Side-chain requirements of a nanobody against a MafI family immunity protein

The site on this MafI family immunity protein poses a mixed chemical problem: its largely helical surface sets leucine and isoleucine side chains among acidic and polar ones. A binder must cover the nonpolar parts while leaving nearby charges either hydrated or paired. All structures and binding changes described here are computational predictions rather than experimental observations.

Target sequence: MIELEKRMQAVLDEISEYLAPDTEGNVRELLVHGEAGIALELLCTQLVEFDIAIPMKIKEQLAVFAEDMGMEVSELQELKAFTGVSRDGFY

Starting nanobody (VHH): QVQLQESGGGLVQPGGSLRLSCAASGSIDDSNVLGWYRQAPGKQREPVAISITEDKAIYAEPVKGRFTISRDNAQNKVYLQMNSLKPEDTAVYYCWLWDRSRKRISWGQGTQVTVSS

Here is the predicted structure of the unmutated complex.
Amino acid sequence: MIELEKRMQAVLDEISEYLAPDTEGNVRELLVHGEAGIALELLCTQLVEFDIAIPMKIKEQLAVFAEDMGMEVSELQELKAFTGVSRDGFY
Amino acid sequence: QVQLQESGGGLVQPGGSLRLSCAASGSIDDSNVLGWYRQAPGKQREPVAISITEDKAIYAEPVKGRFTISRDNAQNKVYLQMNSLKPEDTAVYYCWLWDRSRKRISWGQGTQVTVSS
């Protein structure tokens, strides 16, 4: 769980520019309090709700986190992903 | 989708207390995660408190020990008891609700809290 928390923090650092600040803050707060499963679920829910596209590499890492925790997060299938640089108009 | 409305904000002197309320239009149960955010002038919104279950809550470091989140599922309300208020606590406070079963997140409209002499 500590190793997983560090990996999730690194992902959040990489995608910080795509996230609304309140999304990022909630996810980080849950994560630092040992709620990695809830943090992952919330992150995916907010990415889908706000229609935020993320790098395909990051979507794949989120799927690995879910697998490592033995979770099903249905929003993972709904995540929009891209290859290359960030998209205009995202928060 | 649940509608949320905050109340209880106002002007208070340093060291004072306020209790914020958030009324939800729909049912609240233990599958819901609830919380409070705040946004000070010129700053990003930041988490304040998150009620994960009725028995488990987490708090941002600046408010730990001074603020308490609670919920009343029977009345569909969430509260934030704020004690020992400081000028740094001046912000618009927002409640939010995450209905995990419906995969929906709702945000309130905010209530102003001003801590000033």

Numbering runs sequentially along each chain, without an antibody scheme. Each mutant is made from and compared with the template, the best design up to that point.

The CDR2 mutation I58V leaves predicted binding essentially unchanged. Isoleucine lies against target E29, L30 and H33, whereas valine reaches only H33. Valine is shorter but still nonpolar and branched at the β carbon, which may be enough here. The starting design remains the template.

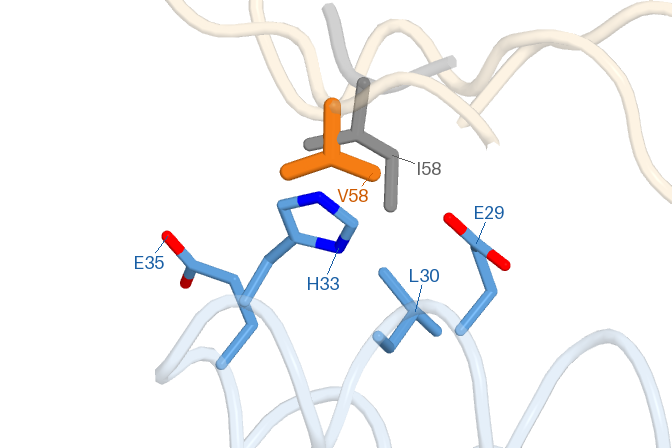
I58V is shown with target E29, L30, H33 and E35, with the old side chain gray, the new one orange and target residues blue. These views use one predicted model apiece and draw its polar contacts as dashes; the text goes by what most predictions agree on, which may be fewer bonds.

I52F, also in CDR2, is predicted to diminish binding. Isoleucine touches target L30 and E35, while the mutant cannot be placed reliably on the target. A rigid aromatic ring may fit this space poorly despite being hydrophobic.

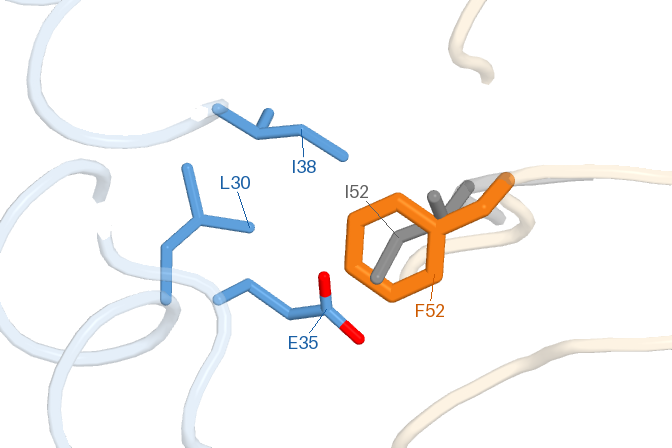
I52F is shown with target L30, E35 and I38.

With I52N, predicted binding is much weaker. No dependable model of the complex emerges, but a polar amide is probably a poor cover for target L30. Taken with I52F, this suggests that both shape and nonpolar character matter, and I52 stays.

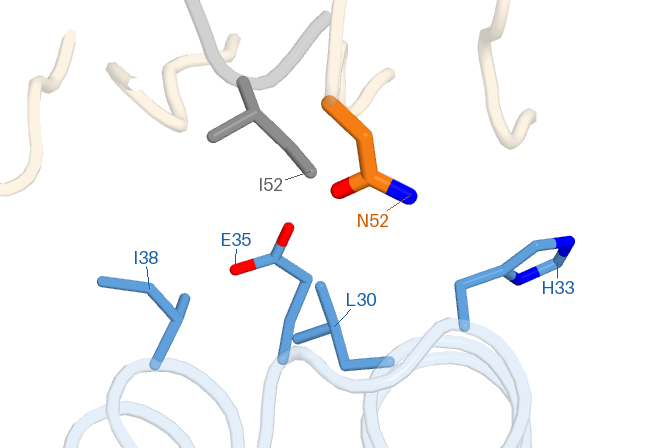
I52N appears beside target L30, H33, E35 and I38.

The CDR2 mutation I50R is predicted to destabilize the complex greatly. Isoleucine rests against target E29 and L30, and the mutant's position is uncertain. Arginine could in principle pair with E29, but crowding a long, charged side chain against L30 plausibly costs more.

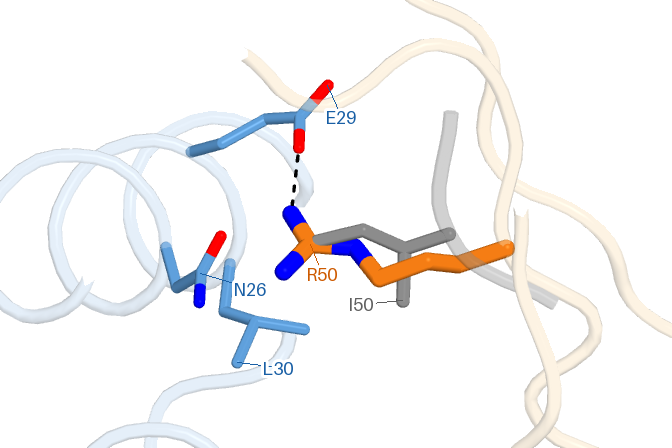
I50R is shown with target N26, E29 and L30.

Y59H, in CDR2, is predicted to boost binding. Tyrosine only grazes target E29 and H33, whereas the new histidine hydrogen-bonds through its backbone to H33. Elsewhere, binder Y37 loses its hydrogen bond to target N26. The gain may reflect better seating of the main chain. Y59H enters the template.

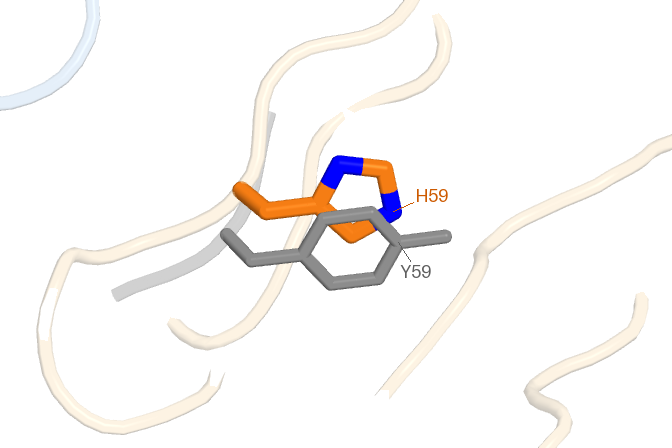
Y59H is shown, with no target residue near enough to draw.

Changing the same position again, H59T, makes no appreciable difference to predicted binding. Threonine keeps the backbone hydrogen bond to target H33, consistent with an interaction that does not need the imidazole ring. The template retains H59.

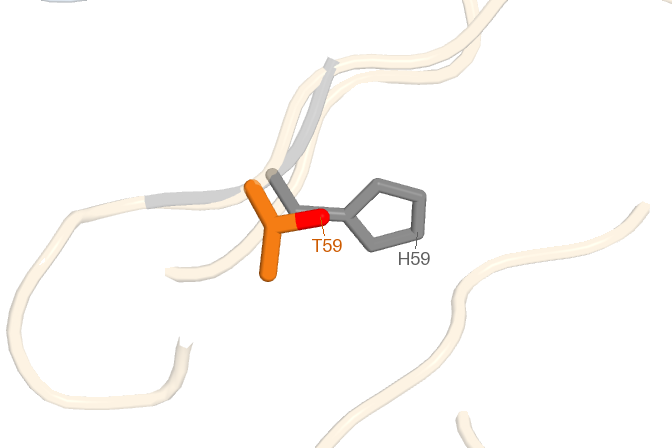
H59T is shown, with no target residue within drawing range.

Predicted binding is far weaker for I58Q. The isoleucine that met target E29, L30 and H33 is gone, and the mutant has no well-defined placement. Unlike valine, glutamine is polar and lacks a β branch, and either difference could contribute.

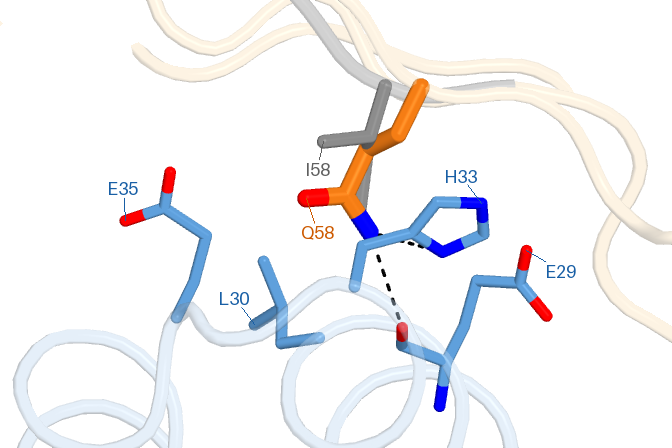
I58Q is shown with target E29, L30, H33 and E35.

I58N is predicted to diminish binding sharply. Asparagine keeps contact with target H33 but loses E29 and L30, and binder K103 loses its hydrogen bond to target S74. Valine gave up the same local contacts without penalty, so the amide's polarity or shape is a likelier cause than its shorter reach.

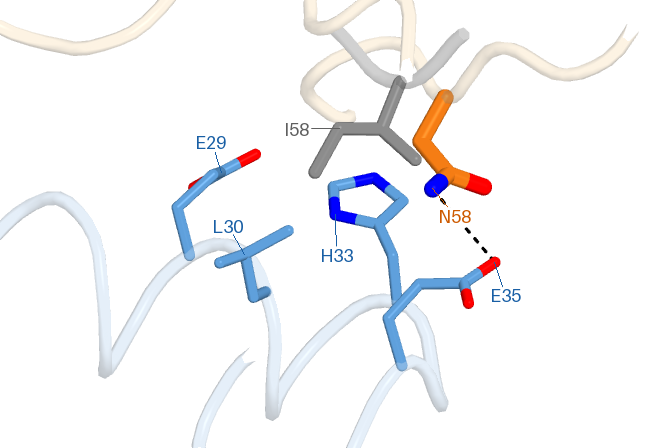
I58N appears beside target E29, L30, H33 and E35.

I58A is predicted to destabilize the complex severely. Its contacts cannot be assigned with confidence, but a methyl group can presumably fill little of the space beside target E29, L30 and H33. Being nonpolar seems insufficient without some bulk, and I58 stays.

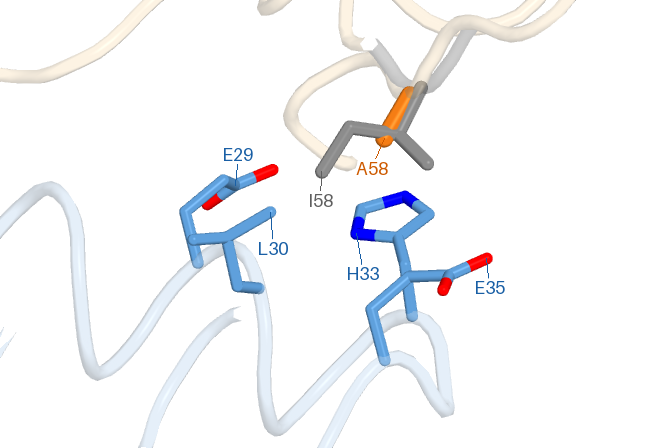
I58A is drawn with target E29, L30, H33 and E35.

In CDR3, K103N gives weaker predicted binding. Lysine hydrogen-bonds to target S74 and lies along E75, whereas asparagine touches T45 instead. The shorter, neutral side chain probably lacks both the reach and the charge that suit this acidic region.

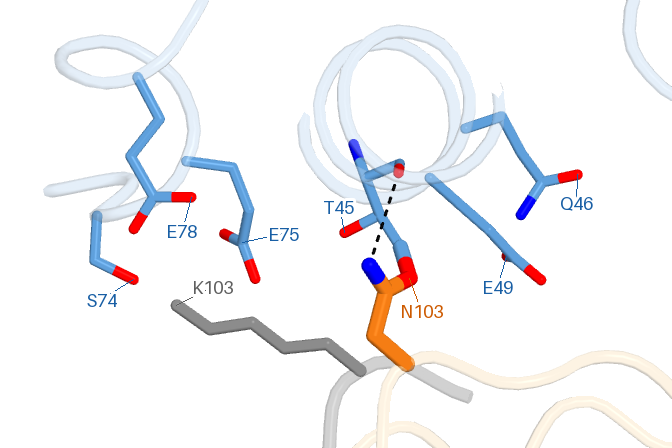
K103N is shown with target T45, Q46, E49, S74, E75 and E78.

The CDR3 mutation W96Q is predicted to stabilize the complex. Tryptophan sits against target N26, which glutamine only brushes, and the hydrogen bond from binder Y37 to N26 returns. Removing the bulky indole may let this polar region settle more comfortably. The template now carries Y59H and W96Q.

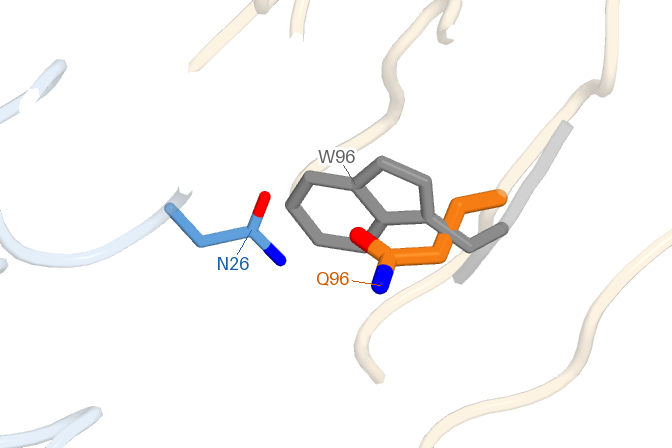
W96Q is shown with target N26.

For R100S, in CDR3, predicted binding is much weaker. Arginine forms a salt bridge with target E41, which a short, neutral serine cannot reproduce. That loss is the likely cause, although the mutant complex is too uncertain to inspect.

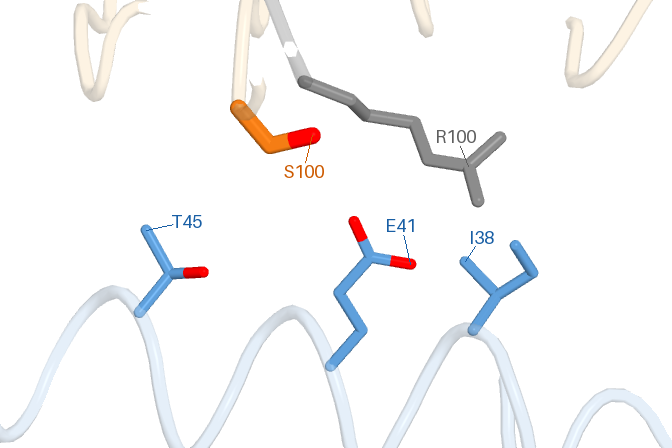
R100S is overlaid on the template's pose, with target I38, E41 and T45.

I58L is predicted to diminish binding. Leucine holds on to target H33 but not E29 or L30, and binder I52 shifts from target L30 to I38. Because leucine and isoleucine are isomers of similar hydrophobicity, the result points to shape, particularly the β branch that isoleucine shares with valine.

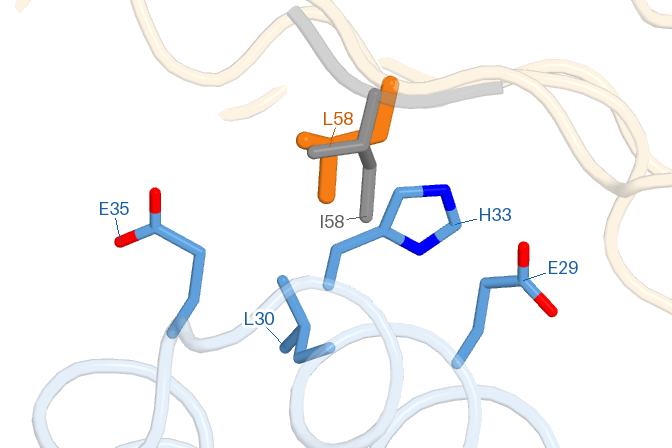
I58L is shown with target E29, L30, H33 and E35.

With the CDR3 mutation W98F, predicted binding is stronger. Phenylalanine preserves the contacts with target I38, E41 and L42 and adds T45, while binder V33, I52 and R100 all come to touch target I38. In exchange, binder Y37 loses its hydrogen bond to target N26, binder I52 leaves target L30, and binder W107 leaves target D22. The smaller ring may allow the loops to close around I38. W98F joins Y59H and W96Q in the template.

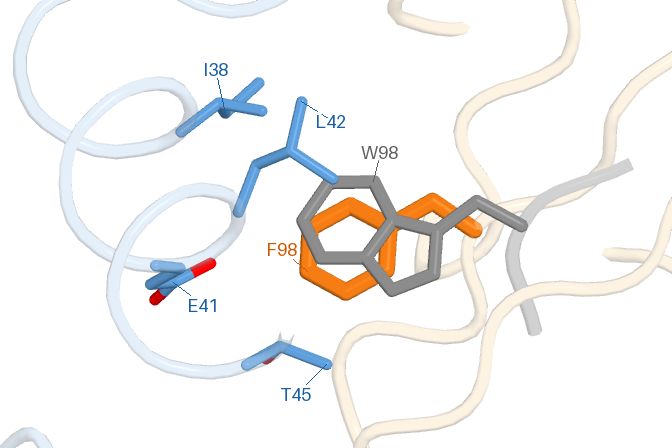
W98F is shown with target I38, E41, L42 and T45.

The CDR1 mutation S31N is predicted to be neutral for binding. Neither serine nor asparagine makes a persistent contact with the target, so the exchange probably leaves the interface undisturbed. S31 is kept.

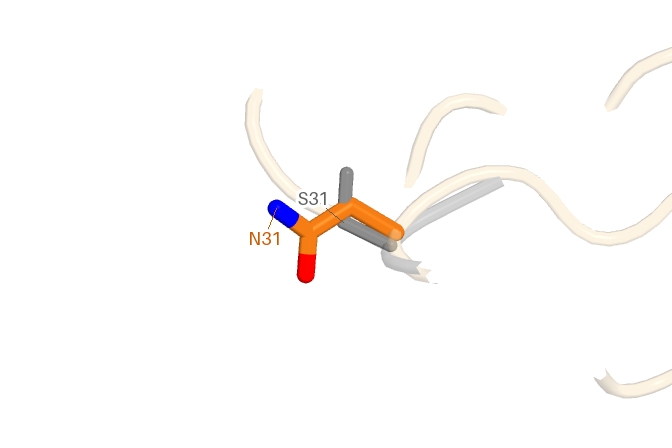
S31N is shown, with no target residue near enough to draw.

R100W is predicted to destabilize the complex greatly. In this template, arginine both leans on target I38 and pairs with E41, and no trustworthy arrangement is found for the mutant. Tryptophan supplies bulk without charge, so this result and R100S together suggest that the salt bridge is what matters most.

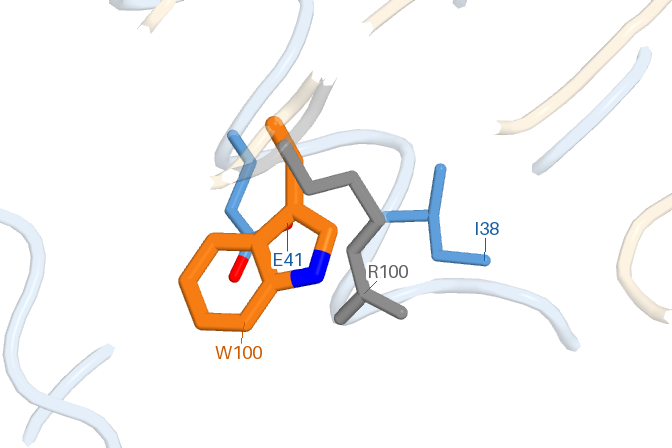
R100W is overlaid on the template's pose, with target I38 and E41.

Predicted binding stays about level with S101R, in CDR3. Neither side chain engages the target consistently, and the mutation is not adopted. Positive charge apparently adds little without a partner, even on an acidic target.

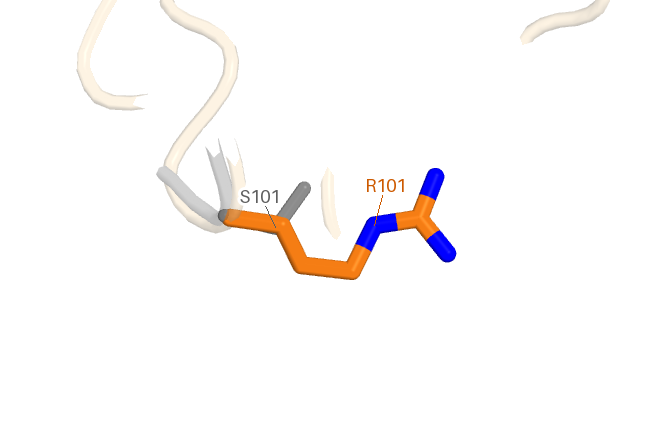
S101R is shown, with no target residue within drawing range.

H59Q has little effect on predicted binding. Glutamine, like histidine and threonine, makes the backbone hydrogen bond to target H33, which supports a mainly main-chain role for this position. H59 remains.

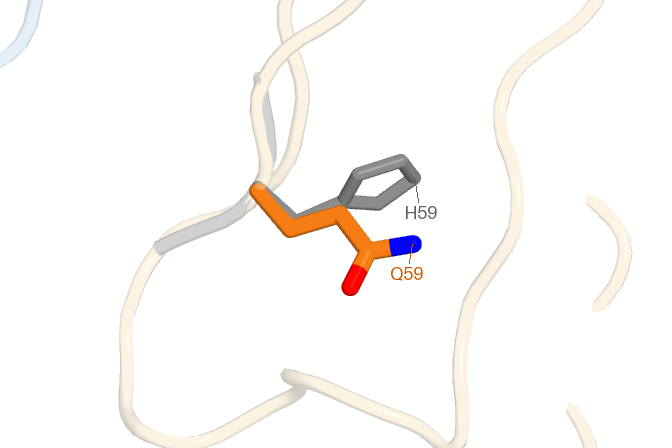
H59Q is shown, with no target residue close enough to include.

F98G is predicted to diminish binding drastically. Glycine removes the ring that covers target I38, E41, L42 and T45, and the binding geometry becomes uncertain. An unfilled space and a more flexible loop are plausible causes, so the benefit of a smaller residue here appears to have a limit.

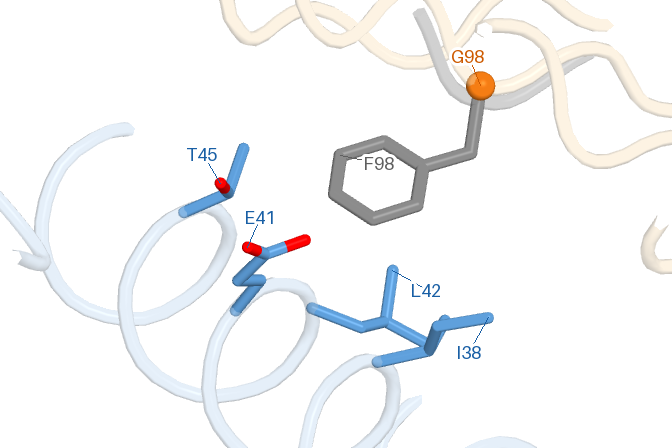
F98G is overlaid on the template's pose, with target I38, E41, L42 and T45.

The best design overall carries Y59H, W96Q and W98F. Its predicted binding is much stronger than that of the starting nanobody, and its interface is modelled with moderate confidence.

Final sequence: QVQLQESGGGLVQPGGSLRLSCAASGSIDDSNVLGWYRQAPGKQREPVAISITEDKAIHAEPVKGRFTISRDNAQNKVYLQMNSLKPEDTAVYYCQLFDRSRKRISWGQGTQVTVSS

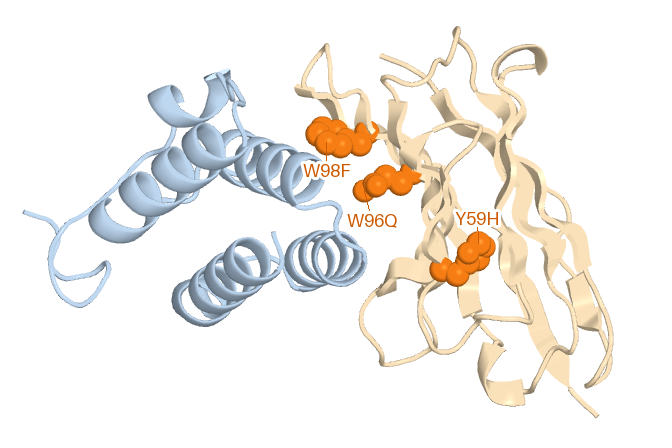
The whole final complex is shown with the target pale blue, the binder pale orange and the side chains that differ from the start as orange spheres.

The predictions favor a binder that covers the target's nonpolar residues with closely fitting side chains and meets the neighbouring acids with well-placed positive charges. Around target L30, H33 and I38, they favor isoleucine at binder positions 50, 52 and 58, with valine tolerated at 58. In CDR3 they favor phenylalanine at 98 over target I38 and L42, arginine at 100 opposite target E41, and lysine at 103 beside target E75. Glutamine is preferred to tryptophan at binder position 96, while histidine, threonine and glutamine at 59 all allow the backbone bond to target H33. Binder R45 and K56 form modelled salt bridges with target D22 and E35, respectively, although their importance is untested.

On the binder, the predictions argue against arginine at 50, phenylalanine or asparagine at 52, and polar, very small or differently branched residues at 58. They also disfavor stripping away the side chain at 98 and giving up the positive charge at 100 or 103.